The target is a bacterial CGGC domain-containing protein: MTKVGIIRCEINEFFCPLTSGLRCAEQGTEGFQYYENAQVVGIFTCHCPGNNVGELAKILKSKGAEAIHISTCMFASKNGSGWTLVGGGFCEKCDALMETMHQATGLPCIKGTAHLPNGFTPSIPYT

The starting design is a 64-residue minibinder: GKLTPEDIFRGLYYVFMEAENVSEEDRKIIRRILHKYARGEELTEEDIAQAKAIFDKYGVEYNQ

Computed backbone of the complex, before any changes:
């Protein structure tokens, strides 16, 4: 069982309780597909522009996180019945935020929780 | 009824996450306004006009 943290966008927090993302972690599906299963040890909300995201990542690591996942709505959005990378998600800074978190903790930062967009393959967390 | 900033936020969130065939230009406008609201900034007359145009284009009903 791999321990993971989740970073979500403040916009997502208004209306999304992360039910599907938590289920996908438990089942080892979607963004968590390279784990047998995952335990979510914590969830933090990134408040734009994300100046403290490195400190949030350090806290998640201190709680045992071995990887940090960015919620799917930060980099993708729904289009009809599916999800797409076209036009992005709520956050235009995902790569920069992920780099900041990686630099702060040494942990892999993975795009994706539930609802991976068509044609998107999440990064392998073990490398 | 009037269109509050919260109504604008809720409607734009809906269009961004649920509407079909939202253009890249419209997604950019929506994202900007959503983040502006989330930061606690007041929406300008231009922001409100852009939100209304998006609601009309993507079929979101609202009370004026």
């Amino acid at each position: 069982m791999t321990k993971v943290g989740i970073i979500r966008c403040e916009i997502n927090e208004f209306f999304c309780p992360l039910t599907s993302g938590l289920r996908c972690a438990e089942q080892g599906t979607e963004g968590f597909q390279y784990y047998e299963n995952a335990q979510v040890v914590g969830i933090f909300t990134c408040h734009c522009p994300g100046n403290n995201v490195g400190e949030l990542a350090k806290i998640l690591k201190s709680k045992g996180a071995e990887a940090i996942h960015i919620s799917t709505c930060m980099f993708a959005s729904k289009n009809g019945s599916g999800w797409t990378l076209v036009g992005g998600g709520f956050c235009e800074k995902c790569d920069a935020l992920m780099e900041t978190m990686h630099q702060a903790t040494g942990l892999p930062c993975i795009k994706g929780t539930a609802h991976l967009p068509n044609g998107f393959t999440p990064s392998i967390p073990y490398t | 009824g009037k269109l509050t900033p919260e109504d604008i936020f809720r409607g734009l969130y809906y269009v961004f996450m649920e509407a079909e065939n939202v253009s890249e230009e419209d997604r950019k406008i929506i994202r900007r306004i959503l983040h502006k609201y989330a930061r606690g900034e007041e929406l300008t007359e231009e922001d409100i006009a852009q939100a209304k145009a998006i609601f009309d284009k993507y079929g979101v009903e609202y009370n004026q």

The site on the target combines helical residues I11, N12, F14 and F15, strand residues C9, S77, K78, N79 and W83, and loop residues E10, C48, G80, V86 through F90, and E92. The binder meets it with two helices and the loop between them. All structures and binding outcomes here are computed estimates, and none has been measured. Each variant is compared with the parent sequence, meaning the best design up to that point.

Is binding predicted to be worse or better with E18P and L34Y, where first-helix E18 forms a salt bridge with the target's K78 and second-helix L34 rests against its I11 and F90?

Much worse, and the variant cannot be placed on the target with confidence. Proline removes the charge and may distort the helix, while tyrosine may crowd a spot that fits leucine. Either could be responsible.

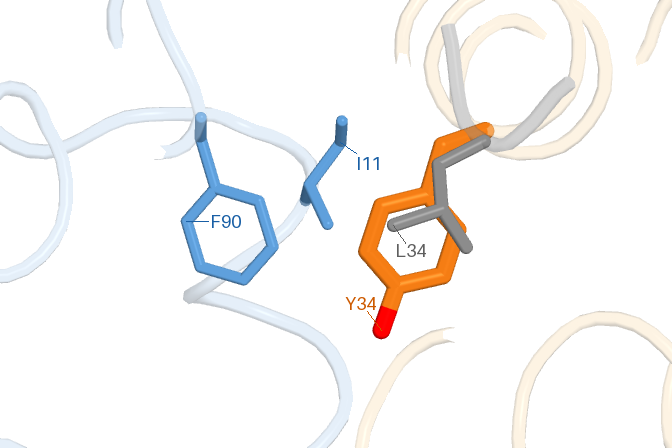
L34Y beside target I11 and F90, with the old side chain in gray, the new one in orange and target residues in blue. In every panel, a dashed line is a polar contact in that particular model; some don't hold up in repeat predictions, and the text doesn't count them.

Would F9I and A38R be expected to disrupt binding, given that first-helix F9 touches the target's I11, F14 and F15, and second-helix A38 touches its E10?

Yes, predicted binding is weaker, and again no reliable bound arrangement emerges. Isoleucine offers less surface than an aromatic ring, and arginine may be too bulky for alanine's place despite the acidic neighbor, but their effects are not separated here.

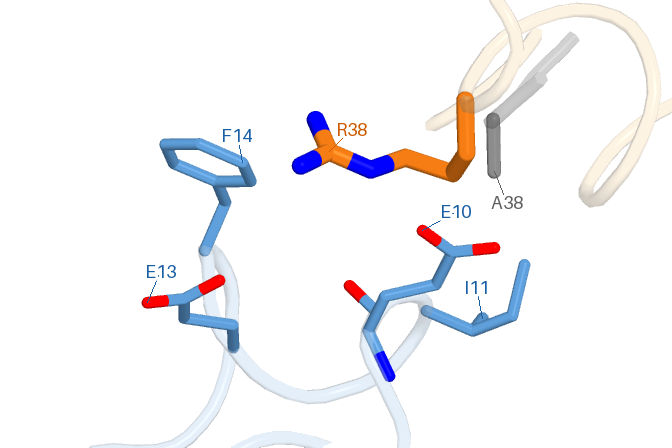
A38R with target E10, I11, E13 and F14.

Is the F16W variant, which replaces a first-helix ring lying against the target's S77, G89 and F90, a poorer predicted binder than the parent sequence?

No, it is a far better one. W16 touches the same three residues, while the binder's M17 loses contact with target F90. The larger ring probably covers this patch more fully, since glycine leaves the target's backbone open to a flat side chain. F16W is carried forward.

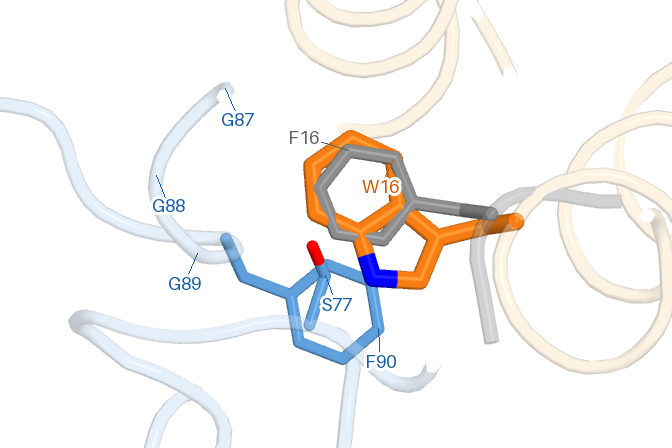
F16W with target S77 and G87 through F90.

Does modelled binding get worse or better with W16F and M17E, at neighboring first-helix positions that touch the target's S77, G89 and F90, and its W83, respectively?

Much worse. F16 keeps the same partners, and E17 touches target F90 instead of W83. A charge may sit poorly among these rings, but undoing the tryptophan gain could explain the drop by itself.

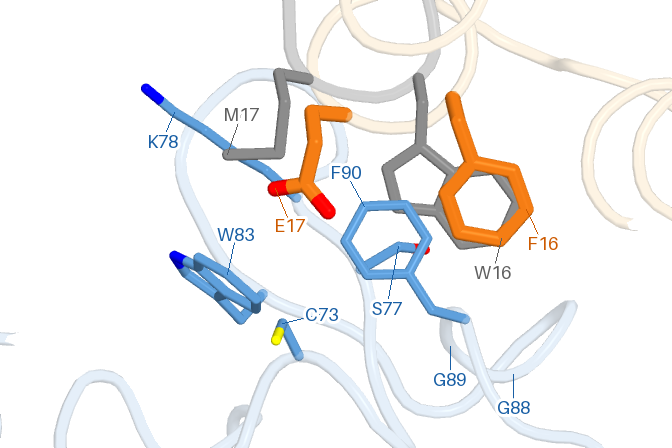
W16F and M17E with target S77, W83, G89 and F90 among the surrounding residues.

Would F9I alone disrupt predicted binding, now that the binder's F9 lies against the target's F14 and F15?

Yes, it weakens it. I9 reaches only F15. Elsewhere, binder H35 gains a hydrogen bond to target E10, but E24, R27 and L34 each lose an interaction. A ring seems better able to span the two phenylalanines, and this edit may account for the earlier loss alongside A38R.

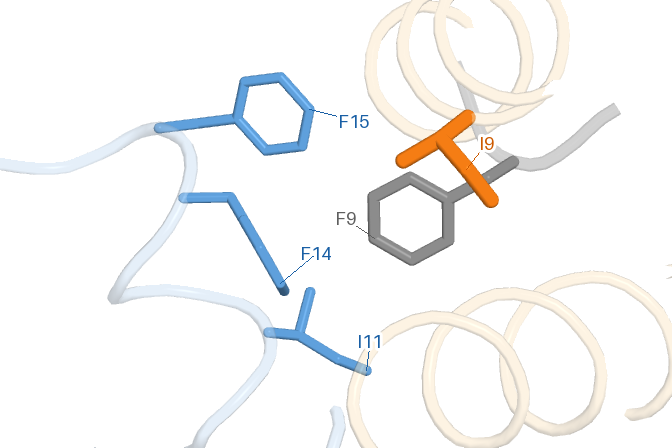
F9I with target I11, F14 and F15.

Is a variant with Y13S and A38N expected to bind more poorly than the parent sequence, in which first-helix Y13 touches the target's I11, F15 and F90, and A38 its E10 and F14?

Yes, far more poorly. S13 retains only F15. N38 hydrogen-bonds to E10 and touches I11 in place of F14, while the binder's N21 loses its backbone hydrogen bond to target N79. Lost hydrophobic coverage at position 13 is a plausible cause, though N38 may contribute.

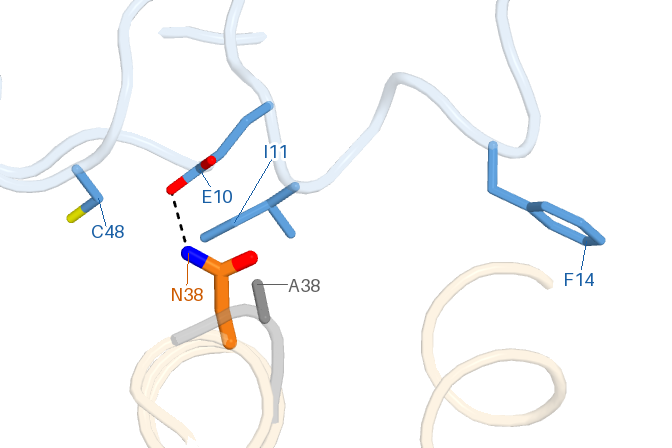
A38N with target E10, I11, F14 and C48.

Is the binding prediction worse or better with E18Y and R27T? In the parent sequence, E18 only grazes the target's K78, while second-helix R27 hydrogen-bonds to its S77 and the backbone of K78 and lies against G87.

Much worse. Y18 finds no lasting partner, T27 merely brushes G87, and the backbone bond from binder N21 to target N79 disappears. Threonine is probably too short to replace arginine's hydrogen bonds, although E18Y cannot be cleared of a role.

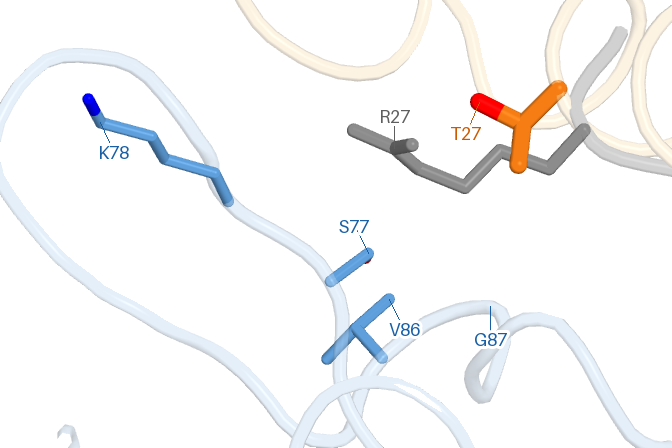
R27T with target S77, K78, V86 and G87.

Would W16S and E24N disrupt modelled binding, with W16 covering the target's S77, G89 and F90, and second-helix E24 touching its V86 and G87?

Yes, severely. S16 keeps only F90, and N24 makes just glancing contact with V86 and G87. The loss fits a need for a broad side chain at position 16, but the share due to E24N is unknown.

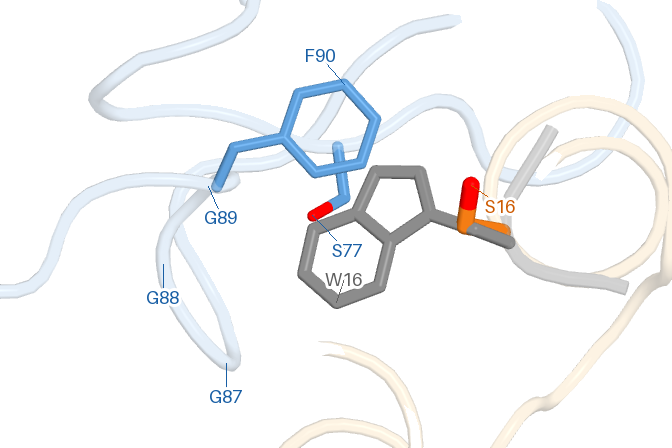
W16S with target S77 and G87 through F90.

Is the variant with Y13N and W16N, replacing two rings that together touch the target's I11, F15, S77, G89 and F90, predicted to be a poorer binder than the parent sequence?

Yes, a far poorer one, with no dependable position on the target. Two small polar side chains presumably cannot bury the hydrophobic surface that the rings covered.

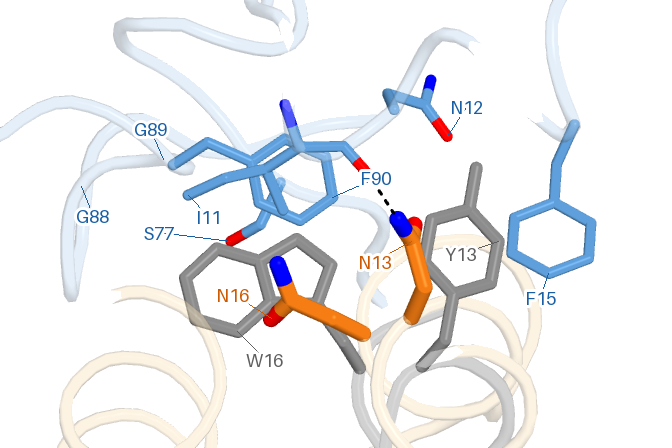
Y13N and W16N with target I11, N12, F15, S77 and G88 through F90.

Is computed binding worse or better with Y13V and R31Y? Y13 touches the target's I11, F15 and F90. Second-helix R31 hydrogen-bonds to the backbone of target G87 and G89, lies along F90 and forms a salt bridge with E92.

Much worse. V13 touches I11, N12, F14 and F15 but misses F90. Y31 contacts F90, C91 and E92 and bonds to the E92 backbone, yet the glycine bonds and salt bridge are gone. Binder F9, E20 and N21 also lose interactions. The new contacts apparently cannot replace the old, though neither edit is isolated.

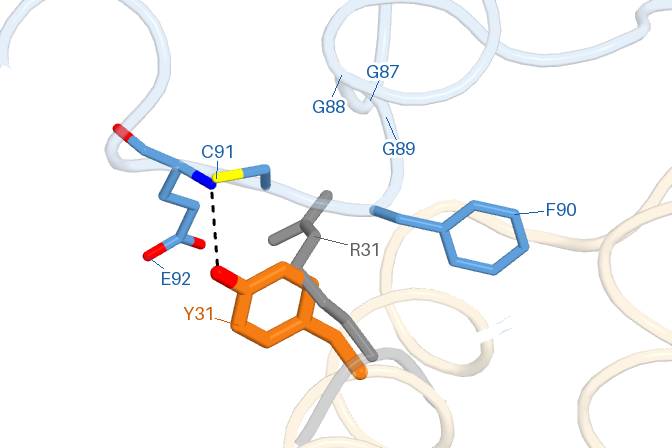
R31Y with target G87 through E92.

Would R31A and R39L be expected to disrupt binding, where R31 engages the target's G87, G89, F90 and E92, and second-helix R39 only skims its C48?

Yes, greatly. L39 settles against C48, but A31 is left with only faint contact with F90. Losing arginine's hydrogen bonds and charge pairing at position 31 is the likelier cause, since R39 had little contact to lose.

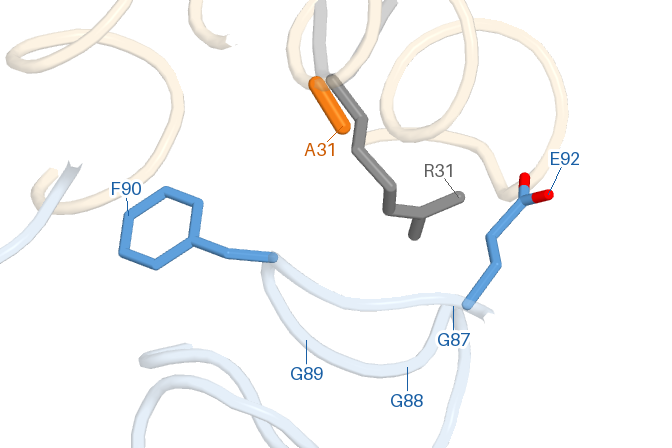
R31A with target G87 through F90 and E92.

Is a variant with E20G and R31W a poorer modelled binder than the parent sequence, whose loop residue E20 touches the target's G80 and whose R31 binds its glycine-rich loop and E92?

Yes, much poorer. G20 hardly reaches target N79. W31 touches F90 and E92 and bonds to the F90 backbone, but lacks the glycine bonds and salt bridge. Binder N21 and R27 also lose hydrogen bonds. Bulk seems no substitute for arginine's chemistry, although a more flexible binder loop could also cost something.

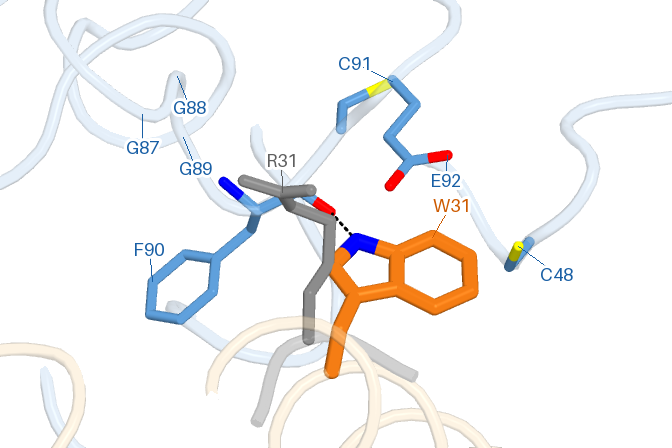
R31W with target C48 and G87 through E92.

Is predicted binding worse or better with R10F and E24P, where first-helix R10 just grazes the target's F15 and E24 touches its V86 and G87?

Better. F10 rests against F15, and P24 keeps contact with G87. Binder N21 adds a hydrogen bond to target N79, while Y37 loses touch with target F14. Aromatic contact may help, as may proline's rigidity near the start of a helix, but the credit cannot be divided. Both edits are carried forward.

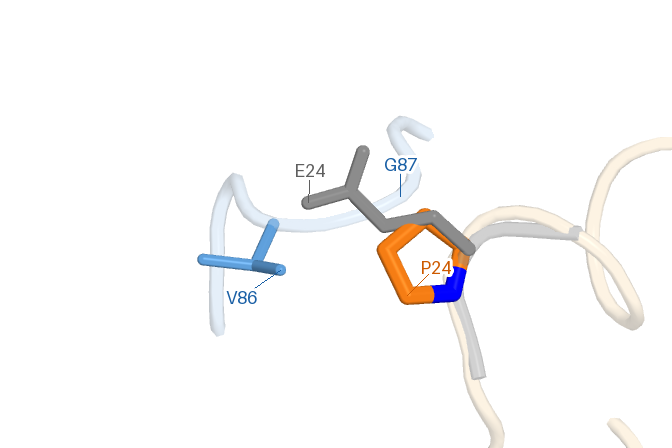
E24P with target V86 and G87.

Would Y13G, which removes the ring touching the target's I11, F15 and F90, disrupt computed binding?

Yes, binding is predicted to weaken. G13 only brushes F15, binder M17 loses target W83, and N21 loses its hydrogen bonds to N79. This single edit shows that position 13 matters in the model, probably because tyrosine links the target's helical patch to F90. Glycine may also loosen the binder's helix.

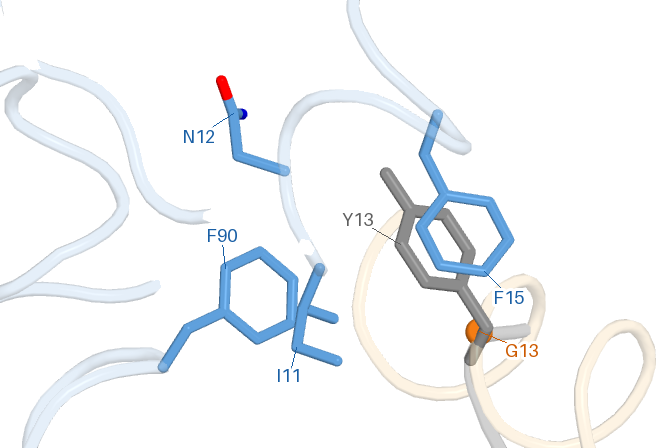
Y13G with target I11, N12, F15 and F90.

Is the variant with P5A and N21G a poorer predicted binder than the parent sequence, where first-helix P5 has no lasting target contact and loop residue N21 hydrogen-bonds to the target's N79 through both backbone and side chain?

No, it is about equivalent, and the parent sequence stays. A5 remains away from the target, and G21 keeps the backbone bond, suggesting that the asparagine side chain adds little.

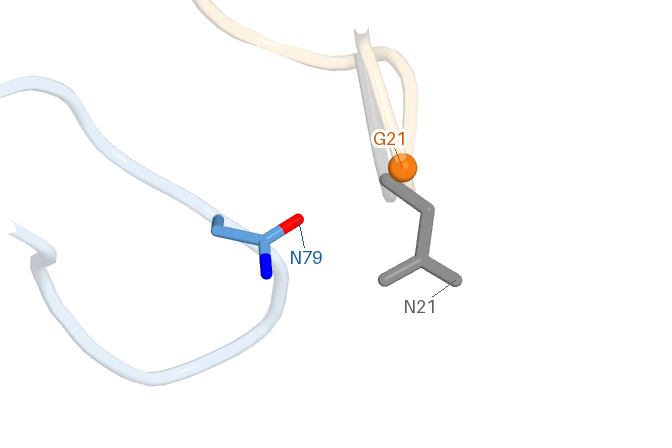
N21G with target N79.

Is modelled binding worse or better with P5A alone, at a position with no stable target partner?

Neither; it is essentially unchanged, and the edit is not kept. Alanine makes no steady contact either. This also makes it unlikely that P5A masked a cost of N21G.

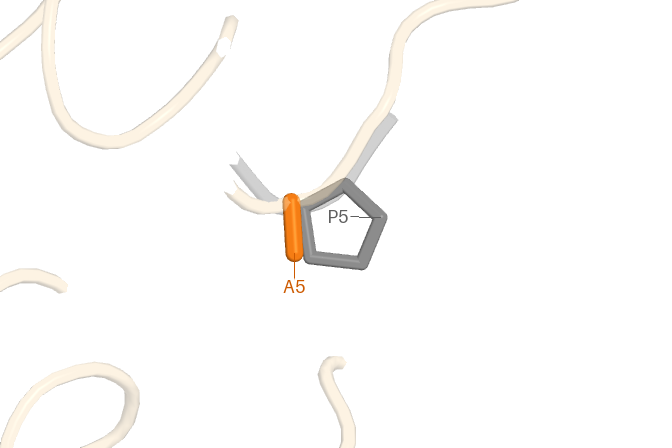
P5A, with no target residue close enough to be drawn.

The best design overall carries R10F, F16W and E24P, and is predicted to bind far better than the starting design, with a confidently modelled interface: GKLTPEDIFFGLYYVWMEAENVSPEDRKIIRRILHKYARGEELTEEDIAQAKAIFDKYGVEYNQ

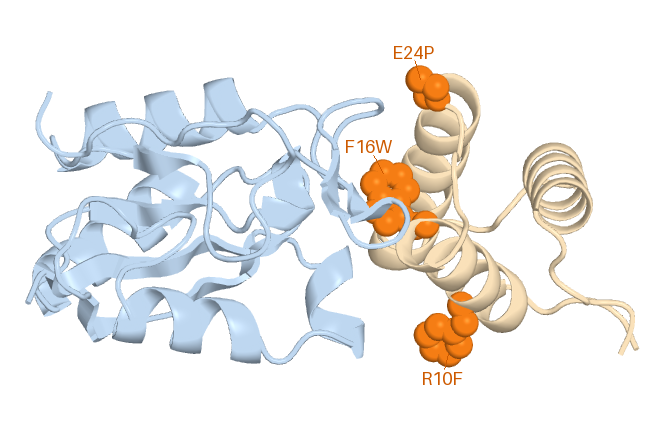
The whole final complex, with the target in pale blue, the binder in pale orange and side chains that differ from the start as orange spheres.

For this target, the predictions favor an aromatic face on the binder's first helix. The clearest evidence is for tryptophan at 16 over the target's S77, G89 and F90, tyrosine at 13 against its I11, F15 and F90, and phenylalanine at 9 beside its F14. Binder F10 and P24 are favored as a pair.

On the second helix, the predictions favor arginine at 27 for the target's S77 and K78 backbone, and at 31 for its glycine-rich loop and E92, although both were only changed alongside other positions. Binder M17, L34, H35 and A38 complete the interface, with less evidence about what each requires. Position 5 tolerates alanine, and position 21 appears to need only its backbone.

The changes to avoid, on these predictions, are shrinking the rings at 9, 13 and 16, and trading the arginines at 27 and 31 for short side chains or, at 31, for aromatic ones, even when the replacement makes new contacts of its own.